Recognition of a DUF4139 protein by a nanobody

The target was a DUF4139 domain-containing protein from Candidatus Hydrogenedentes bacterium ADurb.Bin179, possibly one domain of a larger chain. Its binding site lay mainly on β-strands, where valines were interspersed with charged residues.

Target sequence: MRLTLGKAFDVVGDRTQDDYKALGPNSHESAFTIVVRNRKDTAIKVDVVEPMPGDWTVLEESSPHVKKDARTAIFTLDVPADGEVKLSYRVRVKS

Starting nanobody: QVQLQESGGGLVQPGGSLRLSCAASGTISSEDNMGWYRQAPGKERELVASIIGGRIIVYAESVEGRFTISRDNVKNTLYLQMNSLKPEDTAMYYCRDNDLQSWGQGTQVTVSS

The predicted pose of the binder on its target:
């Protein structure tokens, strides 16, 4: 039996920190862009699981998140066949 | 050579739950692409769920909302929590590390009344 190579690496993600802003000794804002590329010939739904330290609040987002627990946000993205989706968000963290 | 070993399969009634585990014999990068696959008799092996780069989770449509993939990087263990099991989930379930191109030996899940 042989798996098709395309199925082995069908979805690729890149994460970039776009900005960082210190607000005080225990407080900062960060902004990120995550690009998800879908090499499958069908649309897919993906979860981007983002760890969140301390007391966090999402200030801006290109797609809605769900708070899974005190340390985790999940962004669910619909990624078109042979396409890509860009997730961007800004978060404020108080520790 | 890293070896993968699945466990947690068994016989369960429809609507039941199982938790599969995949233990690695050595260190696996937290950014490896890992996943769960399944194969029912007479069918091709299909992707059930994967974690790509330790962060992006993909589910097959047939299991979305019922199955949850997770990973403990300290224990080098990949998990699949399977809830609301249906007879069509009956299959041999395999763990895979796509970056190492390693498979486990499989664990049987049978959903039957």
């Amino acid at each position: 039996m042989r798996l098709t190579l395309g199925k082995a690496f069908d979805v690729v993600g890149d994460r970039t920190q776009d900005d960082y802003k210190a607000l005080g000794p225990n407080s900062h804002e960060s902004a990120f862009t995550i690009v998800v590329r879908n090499r499958k010939d069908t649309a897919i739904k993906v979860d981007v699981v983002e760890p969140m330290p301390g007391d966090w609040t999402v200030l801006e987002e290109s797609s809605p998140h769900v708070k899974k627990d005190a340390r985790t946000a999940i962004f669910t993205l619909d990624v078109p066949a042979d396409g890509e989706v860009k997730l961007s968000y800004r978060v404020r963290v108080k520790s | 050579q890293v070896q993968l070993q699945e466990s947690g399969g068994g016989l369960v009634q429809p609507g039941g739950s199982l938790r599969l585990s995949c233990a690695a014999s050595g260190t696996i990068s937290s950014e490896d692409n890992m996943g769960w696959y399944r194969q029912a008799p007479g069918k091709e092996r299909e992707l059930v769920a994967s974690i790509i780069g330790g962060r992006i989770i993909v589910y097959a449509e047939s299991v979305e909302g019922r199955f949850t993939i997770s990973r403990d990087n300290v224990k080098n263990t990949l998990y699949l929590q399977m809830n609301s099991l249906k007879p069509e989930d009956t299959a041999m379930y395999y763990c895979r590390d796509n970056d190492l191109q390693s498979w486990g030996q499989g664990t049987q899940v049978t959903v039957s009344s």

Every structure and binding effect described here was computed rather than measured. Numbering runs sequentially along each chain, without an antibody scheme.

The starting binder relied on its second complementarity-determining region, CDR2, which formed backbone hydrogen bonds with target D47 and V49. Each mutant was made from the working design, the best binder so far, and its substitutions were carried forward only where stated.

1. N33G removed a CDR1 side chain that grazed target F9. Grafting it onto the starting design loosened the predicted grip. No reliable binding arrangement emerged, and so faint a contact hardly explained the loss; the asparagine may have helped shape the loop.

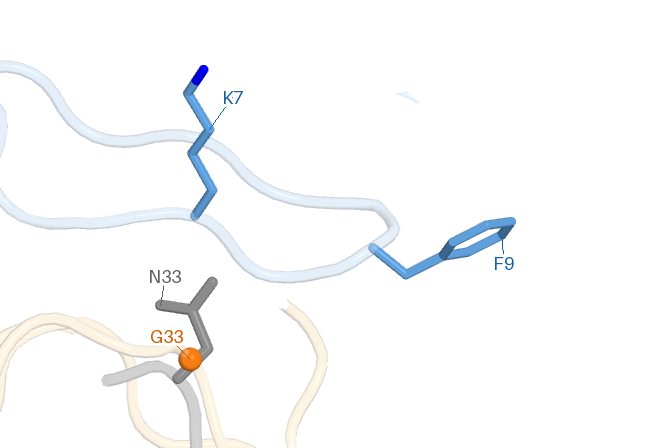
N33G is shown near target K7 and F9, with old side chains gray, new ones orange and target residues blue. Dashes in these pictures mark polar contacts in a single prediction; the text counts only contacts that most of the models share.

2. R55K/I57G/N98D replaced an arginine salt-bridged to target E50, an isoleucine resting on target V49, and a CDR3 asparagine brushing target A8 and F9. Computed binding came out far weaker, and the complex was uncertain. Glycine may have cost both packing and strand rigidity, though its effect was not isolated.

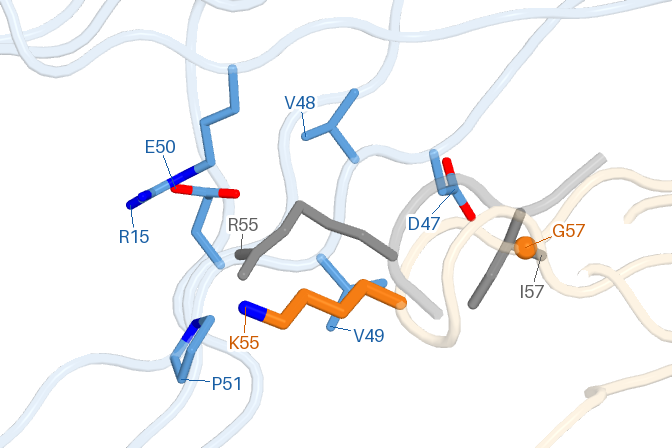
R55K/I57G is overlaid on the working design's pose beside target R15 and D47 to P51.

3. I52R/R55S/N98R changed the residues that lay against target V11, paired with target E50 and skimmed target A8 and F9, respectively. In predicted binding, this mutant underperformed the working design. It could not be placed reliably, but losing a nonpolar contact and a salt bridge was a plausible cause.

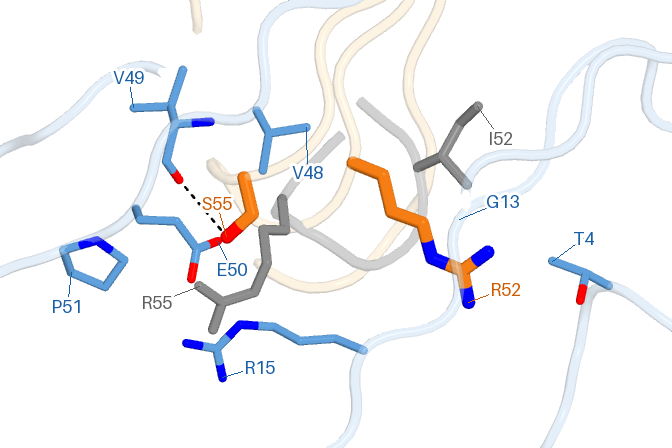
I52R/R55S is shown with target T4, G13, R15 and V48 to P51.

4. The binder was altered by I57L/V58T, at CDR2 side chains touching target V49 and V11, respectively. Its modelled grip was thereby greatly loosened. No dependable contacts emerged; threonine's hydroxyl may have been a poor partner for a nonpolar valine.

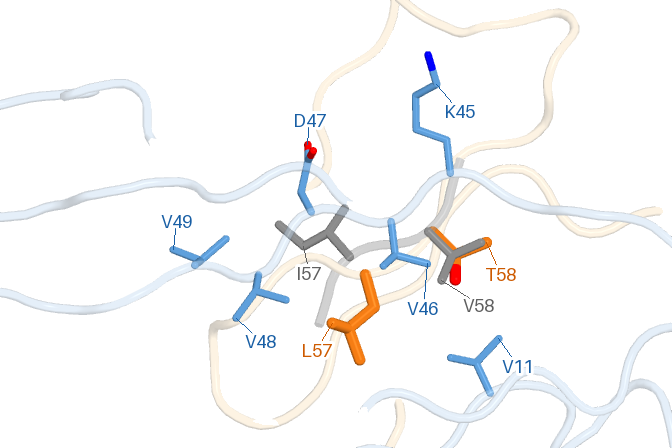
I57L/V58T is overlaid on the working design's pose beside target V11 and K45 to V49.

5. G53L/I56V/I57L replaced a CDR2 glycine without a steady contact and isoleucines touching target V46 and V49. Grafting these on greatly improved the predicted grip, and all three were kept. The binder shifted: L53 covered target G13 and D14, V56 met target V46 and V48, and L57 lay against target D47 and V49, retaining its backbone bond. Binder L47, I52 and V58 gained contacts with target K40, V12 and I44, respectively. Leucine plausibly filled the space over the target's glycine, although no single substitution could be credited. The tolerance of L57 here cast suspicion on V58T in mutant 4.

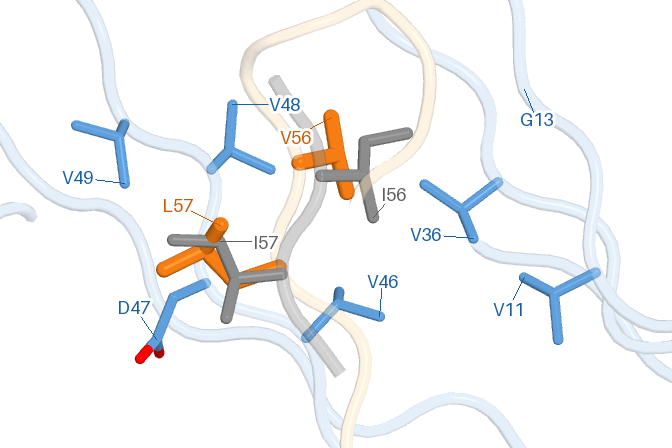
I56V/I57L is shown with target V11, G13, V36 and V46 to V49.

6. N33A shortened the CDR1 asparagine, which now rested against target F9. Predicted binding came out far weaker than for the working design, with no well-defined complex. Since glycine had also fared poorly, asparagine's size or polar amide probably mattered.

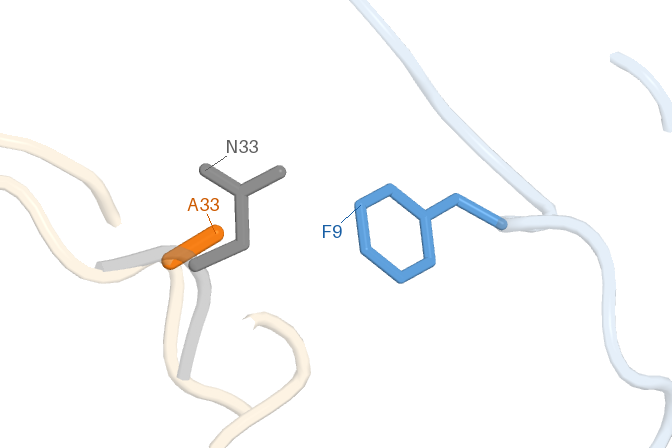
N33A is overlaid on the working design's pose beside target F9.

7. I52Y/V56H/N98V exchanged an isoleucine on target V11 and V12, a valine on target V46 and V48, and the asparagine on target F9. The mutant's computed binding fell far short of the working design's. Its placement was unresolved, but the two rings may have crowded a surface suited to smaller aliphatic groups.

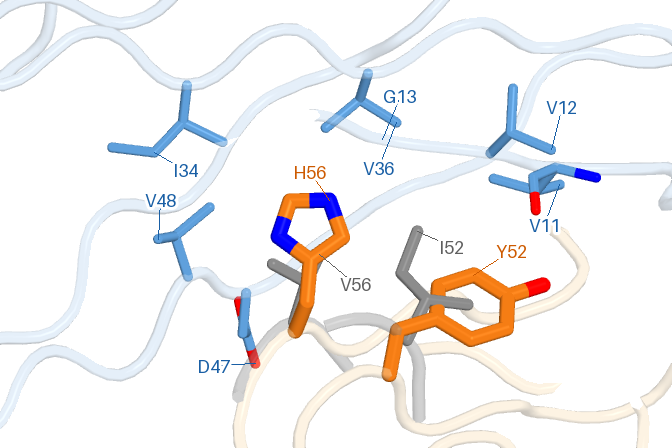
I52Y/V56H is overlaid on the working design's pose beside target V11 to G13, I34, V36, D47 and V48.

8. The binder was altered by S29D, at a CDR1 position with no lasting target contact. Its predicted grip was tightened, and the substitution was kept. The aspartate made no steady contact either, although binder E61 now settled against target A43. The effect was presumably indirect, as the contacts offered no clear explanation.

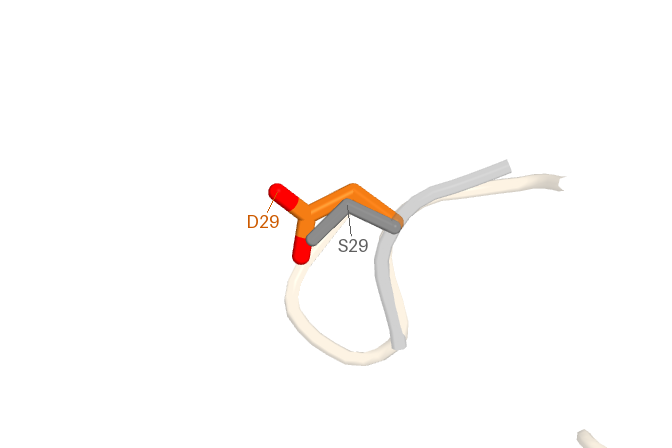
S29D is shown with no target residue close enough to be drawn.

9. V56I/N98R enlarged residues touching target V48 and F9, respectively. Grafting the pair onto the working design greatly loosened its modelled grip. Binder I56 reached target V36, V46 and V48, while R98 retained target F9 and hydrogen-bonded to the target V11 backbone. However, binder V58 and E61 lost their packing against target I44 and A43, suggesting that local gains disturbed the fit farther along.

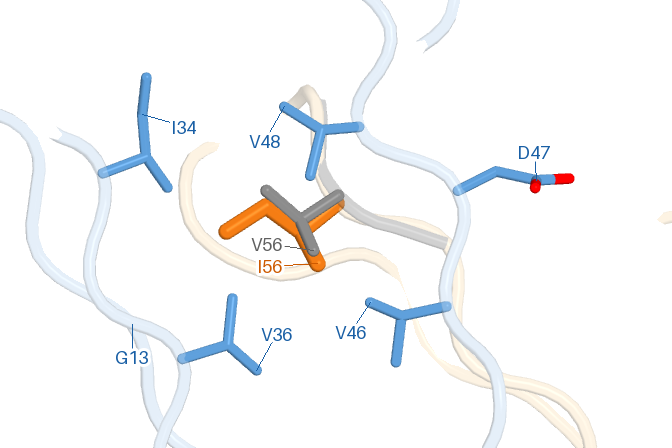
V56I is shown with target G13, I34, V36 and V46 to V48.

10. N98Y put an aromatic ring in place of the asparagine against target F9. Computed binding came out far weaker. The tyrosine lay on target K7 and A8 instead, binder I52 and V58 parted from target V12 and I44, and binder Y59 lost its backbone bond to target K45. The rigid ring may have levered the binder out of position.

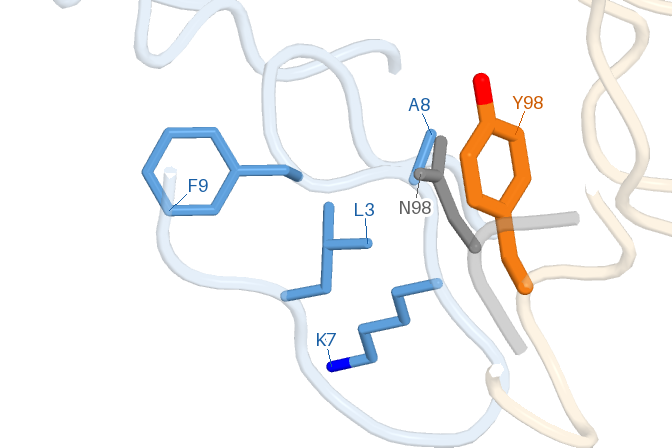
N98Y is shown with target L3, K7, A8 and F9.

11. V56I alone added one carbon to the valine touching target V48. This mutant underperformed the working design in predicted binding. Isoleucine met target V36 and V46, but packing on target I44 and A43 disappeared, as did the backbone bond to target K45. The resemblance to mutant 9 suggested that extra bulk here unsettled the adjoining strand.

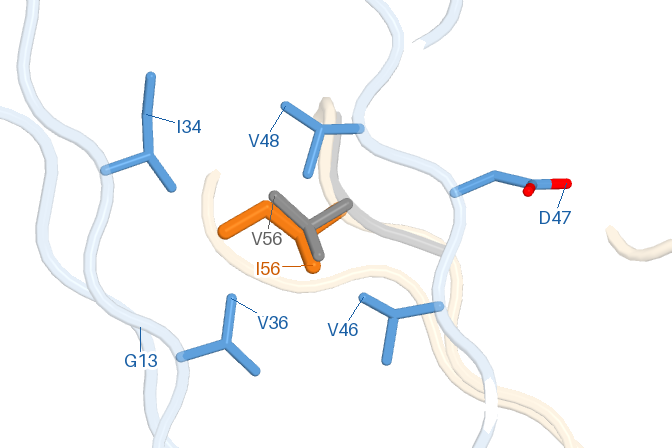
V56I is shown among target G13, I34, V36 and V46 to V48.

12. The binder's CDR3 was altered by N98R/L100S, where the asparagine touched target F9 and the leucine had no steady partner. The computed grip was tightened, and both substitutions were kept. Binder R98 lay against target F9 and bonded to the target V11 backbone, binder Y37 gained a hydrogen bond to target D10, and S100 made no lasting contact. Arginine's flexible stem and hydrogen-donating tip seemed to suit this spot. Yet it had not rescued mutant 9, so its value probably depended on context, and L100S may have contributed.

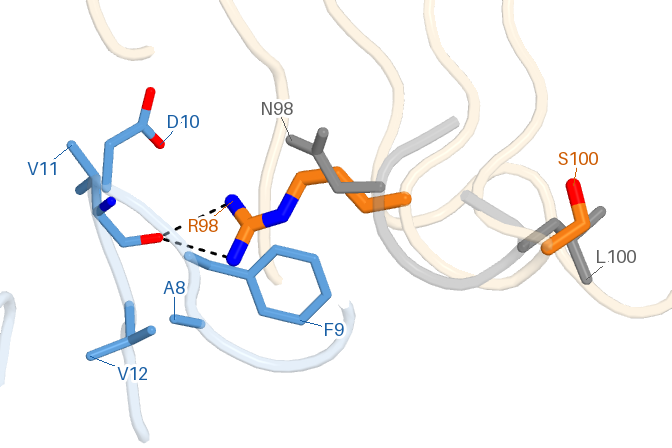
N98R/L100S is shown with target A8 to V12.

13. V56W/L57E/V58Q replaced the nonpolar CDR2 stretch covering target V11, I44 and V46 to V49. Grafting it on sharply loosened the predicted grip and left no trustworthy arrangement. Bulk, polar groups on a nonpolar surface, and a negative charge near target D47 could each have contributed.

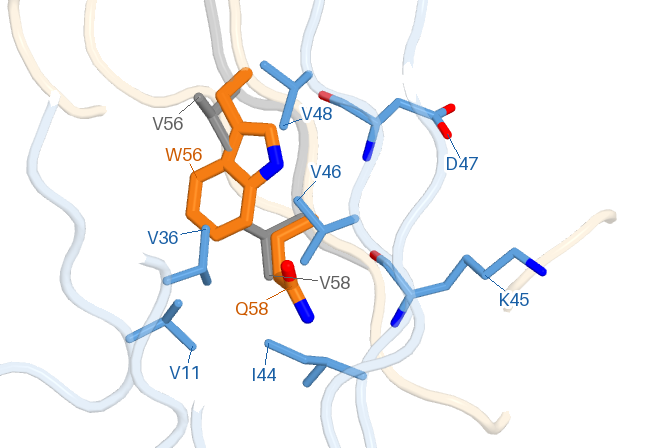
V56W/V58Q is overlaid on the working design's pose beside target V11, V36 and I44 to V48.

14. R55Q/Y59R replaced the arginine that paired with target E50 and leaned on target R15 and P51, and the tyrosine backbone-bonded to target K45. Modelled binding came out far weaker. Glutamine hydrogen-bonded to target V49 and E50, and binder R59 formed a salt bridge with target D47. However, binder L57 stopped packing against that aspartate, and R98 lost its bond to target V11. The new ion pair apparently could not repay what was given up.

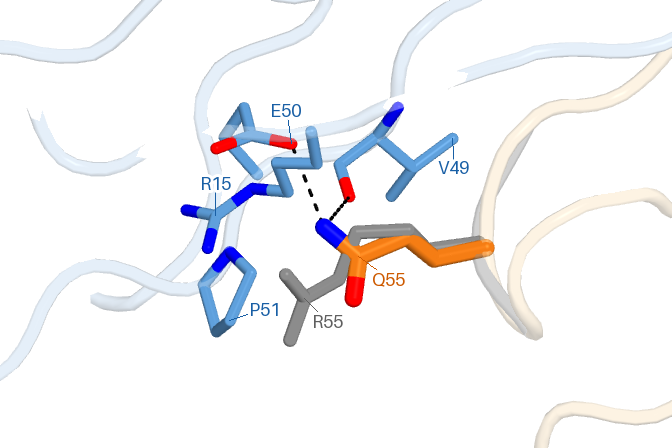
R55Q is shown with target R15 and V49 to P51.

15. L53I/Y59K changed the leucine over target G13 and D14 and the tyrosine bonded to target K45. The mutant's predicted binding lagged far behind the working design's. Isoleucine kept both partners, but lysine only brushed target K45, and the bond to target D10 and packing on target K40 and D47 were lost. Both mutants lacking binder Y59 had fared badly, hinting that tyrosine supported the interface, though neither isolated it.

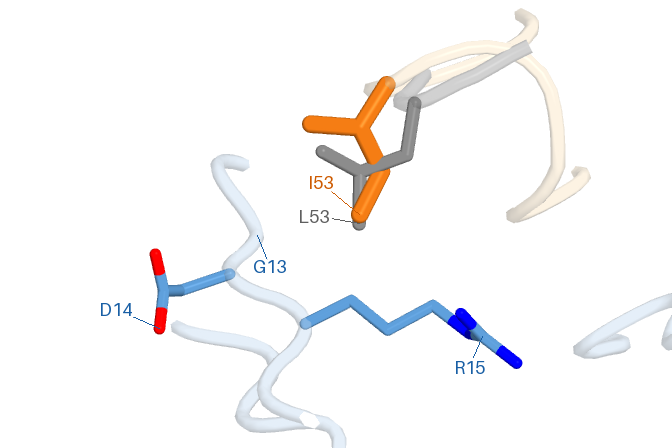
L53I is shown with target G13 to R15.

16. The binder was altered by R55T/V56I, at the salt bridge to target E50 and the contact with target V48. Its expected grip was thereby loosened. Isoleucine still touched target V48, but threonine retained only the backbone bond to target V49, and the bonds to target D10 and V11 vanished. Since V56I was unfavorable alone, the lost salt bridge's share remained uncertain.

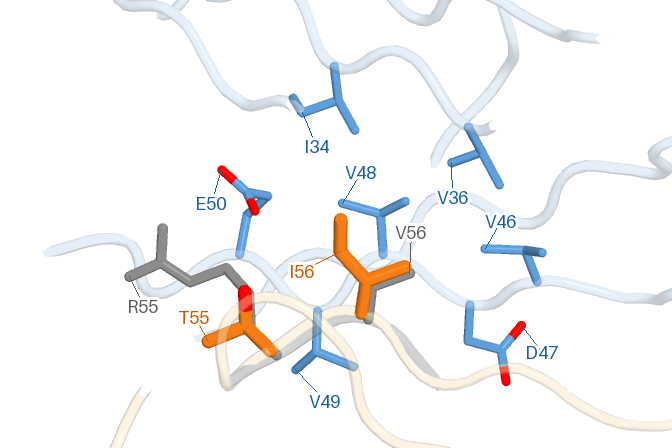
R55T/V56I is shown with target I34, V36 and V46 to E50.

17. R98A truncated the arginine that lay on target F9 and bonded to the target V11 backbone. Grafting it onto the working design greatly loosened the computed grip. Alanine still touched target F9 but could not supply the hydrogen bond, and binder E61 lost its packing on target A43. This single substitution suggested that arginine's reach and polar tip mattered here.

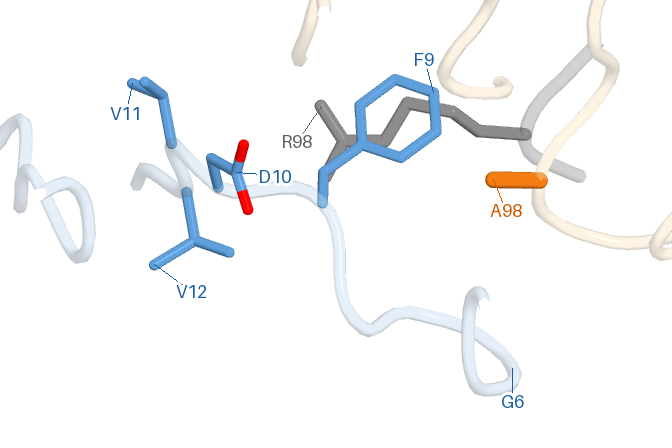
R98A is shown with target G6 and F9 to V12.

18. I52Y/L57M replaced branched side chains resting on target V12 and on target D47 and V49, respectively. Predicted binding came out far weaker, with no convincing placement. I52Y, shared with mutant 7, may have been too bulky, although it was never tested alone.

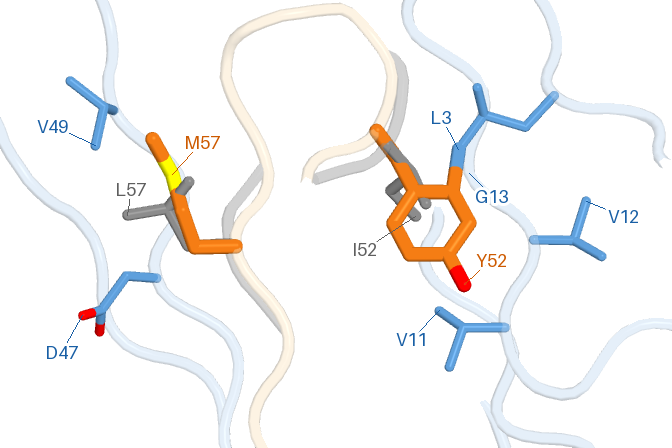
I52Y/L57M is shown with target L3, V11 to G13, D47 and V49.

19. R55A/V56W/R98K changed the partners of target E50, of target V48, and of target F9 and V11, respectively. In modelled binding, the mutant greatly underperformed the working design. Tryptophan spread across target G13, R15, I34, V36, V48 and V49 and made hydrogen bonds. Yet alanine merely grazed target V49, lysine kept only target F9, and binder I52, L53 and L57 lost packing on target V12, D14 and V49. One well-connected side chain apparently could not compensate for losses around it.

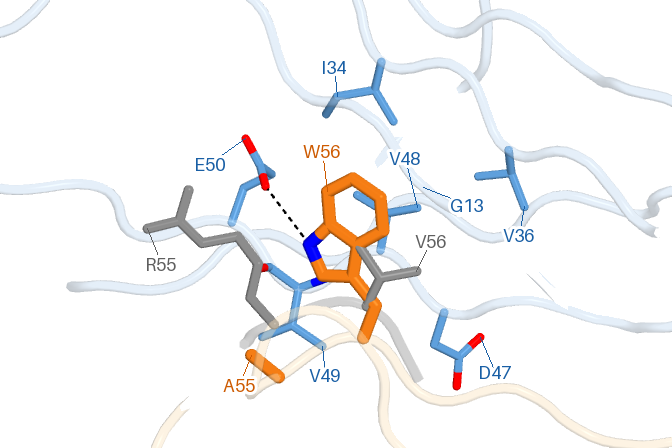
R55A/V56W is shown with target G13, I34, V36 and D47 to E50.

The best design overall was mutant 12, carrying S29D/G53L/I56V/I57L/N98R/L100S. It was predicted to bind far better than the starting nanobody, and its interface was modelled with confidence.

Final nanobody: QVQLQESGGGLVQPGGSLRLSCAASGTIDSEDNMGWYRQAPGKERELVASIILGRVLVYAESVEGRFTISRDNVKNTLYLQMNSLKPEDTAMYYCRDRDSQSWGQGTQVTVSS

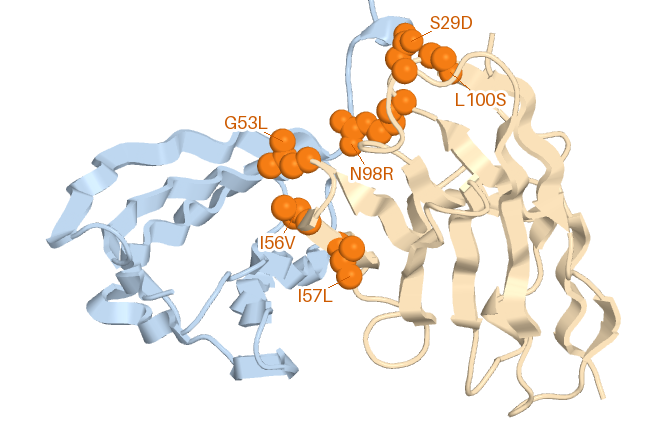
The final complex is shown with the target pale blue, the binder pale orange and side chains differing from the start as orange spheres.

The predictions favored a binder whose residues 55, 57, 59 and 61 paired backbone to backbone with target V49, D47, K45 and A43. Around this pairing, they favored moderate aliphatic side chains: binder I52 on target V12, L53 over target G13 and D14, V56 on target V48, L57 on target D47 and V49, and V58 among target V11, I44 and V46. At the flanks, the preferred binder had R55 paired with target E50 and R98 spanning target F9 and the V11 backbone, and it retained N33 and Y59. Single substitutions supported binder D29, N33, V56 and R98, while the other preferences rested on combined changes.

The predictions disfavored shrinking binder residue 33, enlarging 56, and placing alanine or tyrosine at 98. Less directly, they argued against a ring at 52, replacing the arginine at 55, polar groups at 57 and 58, and positive charge at 59. Added contacts at one position were a poor guide when the fit elsewhere suffered.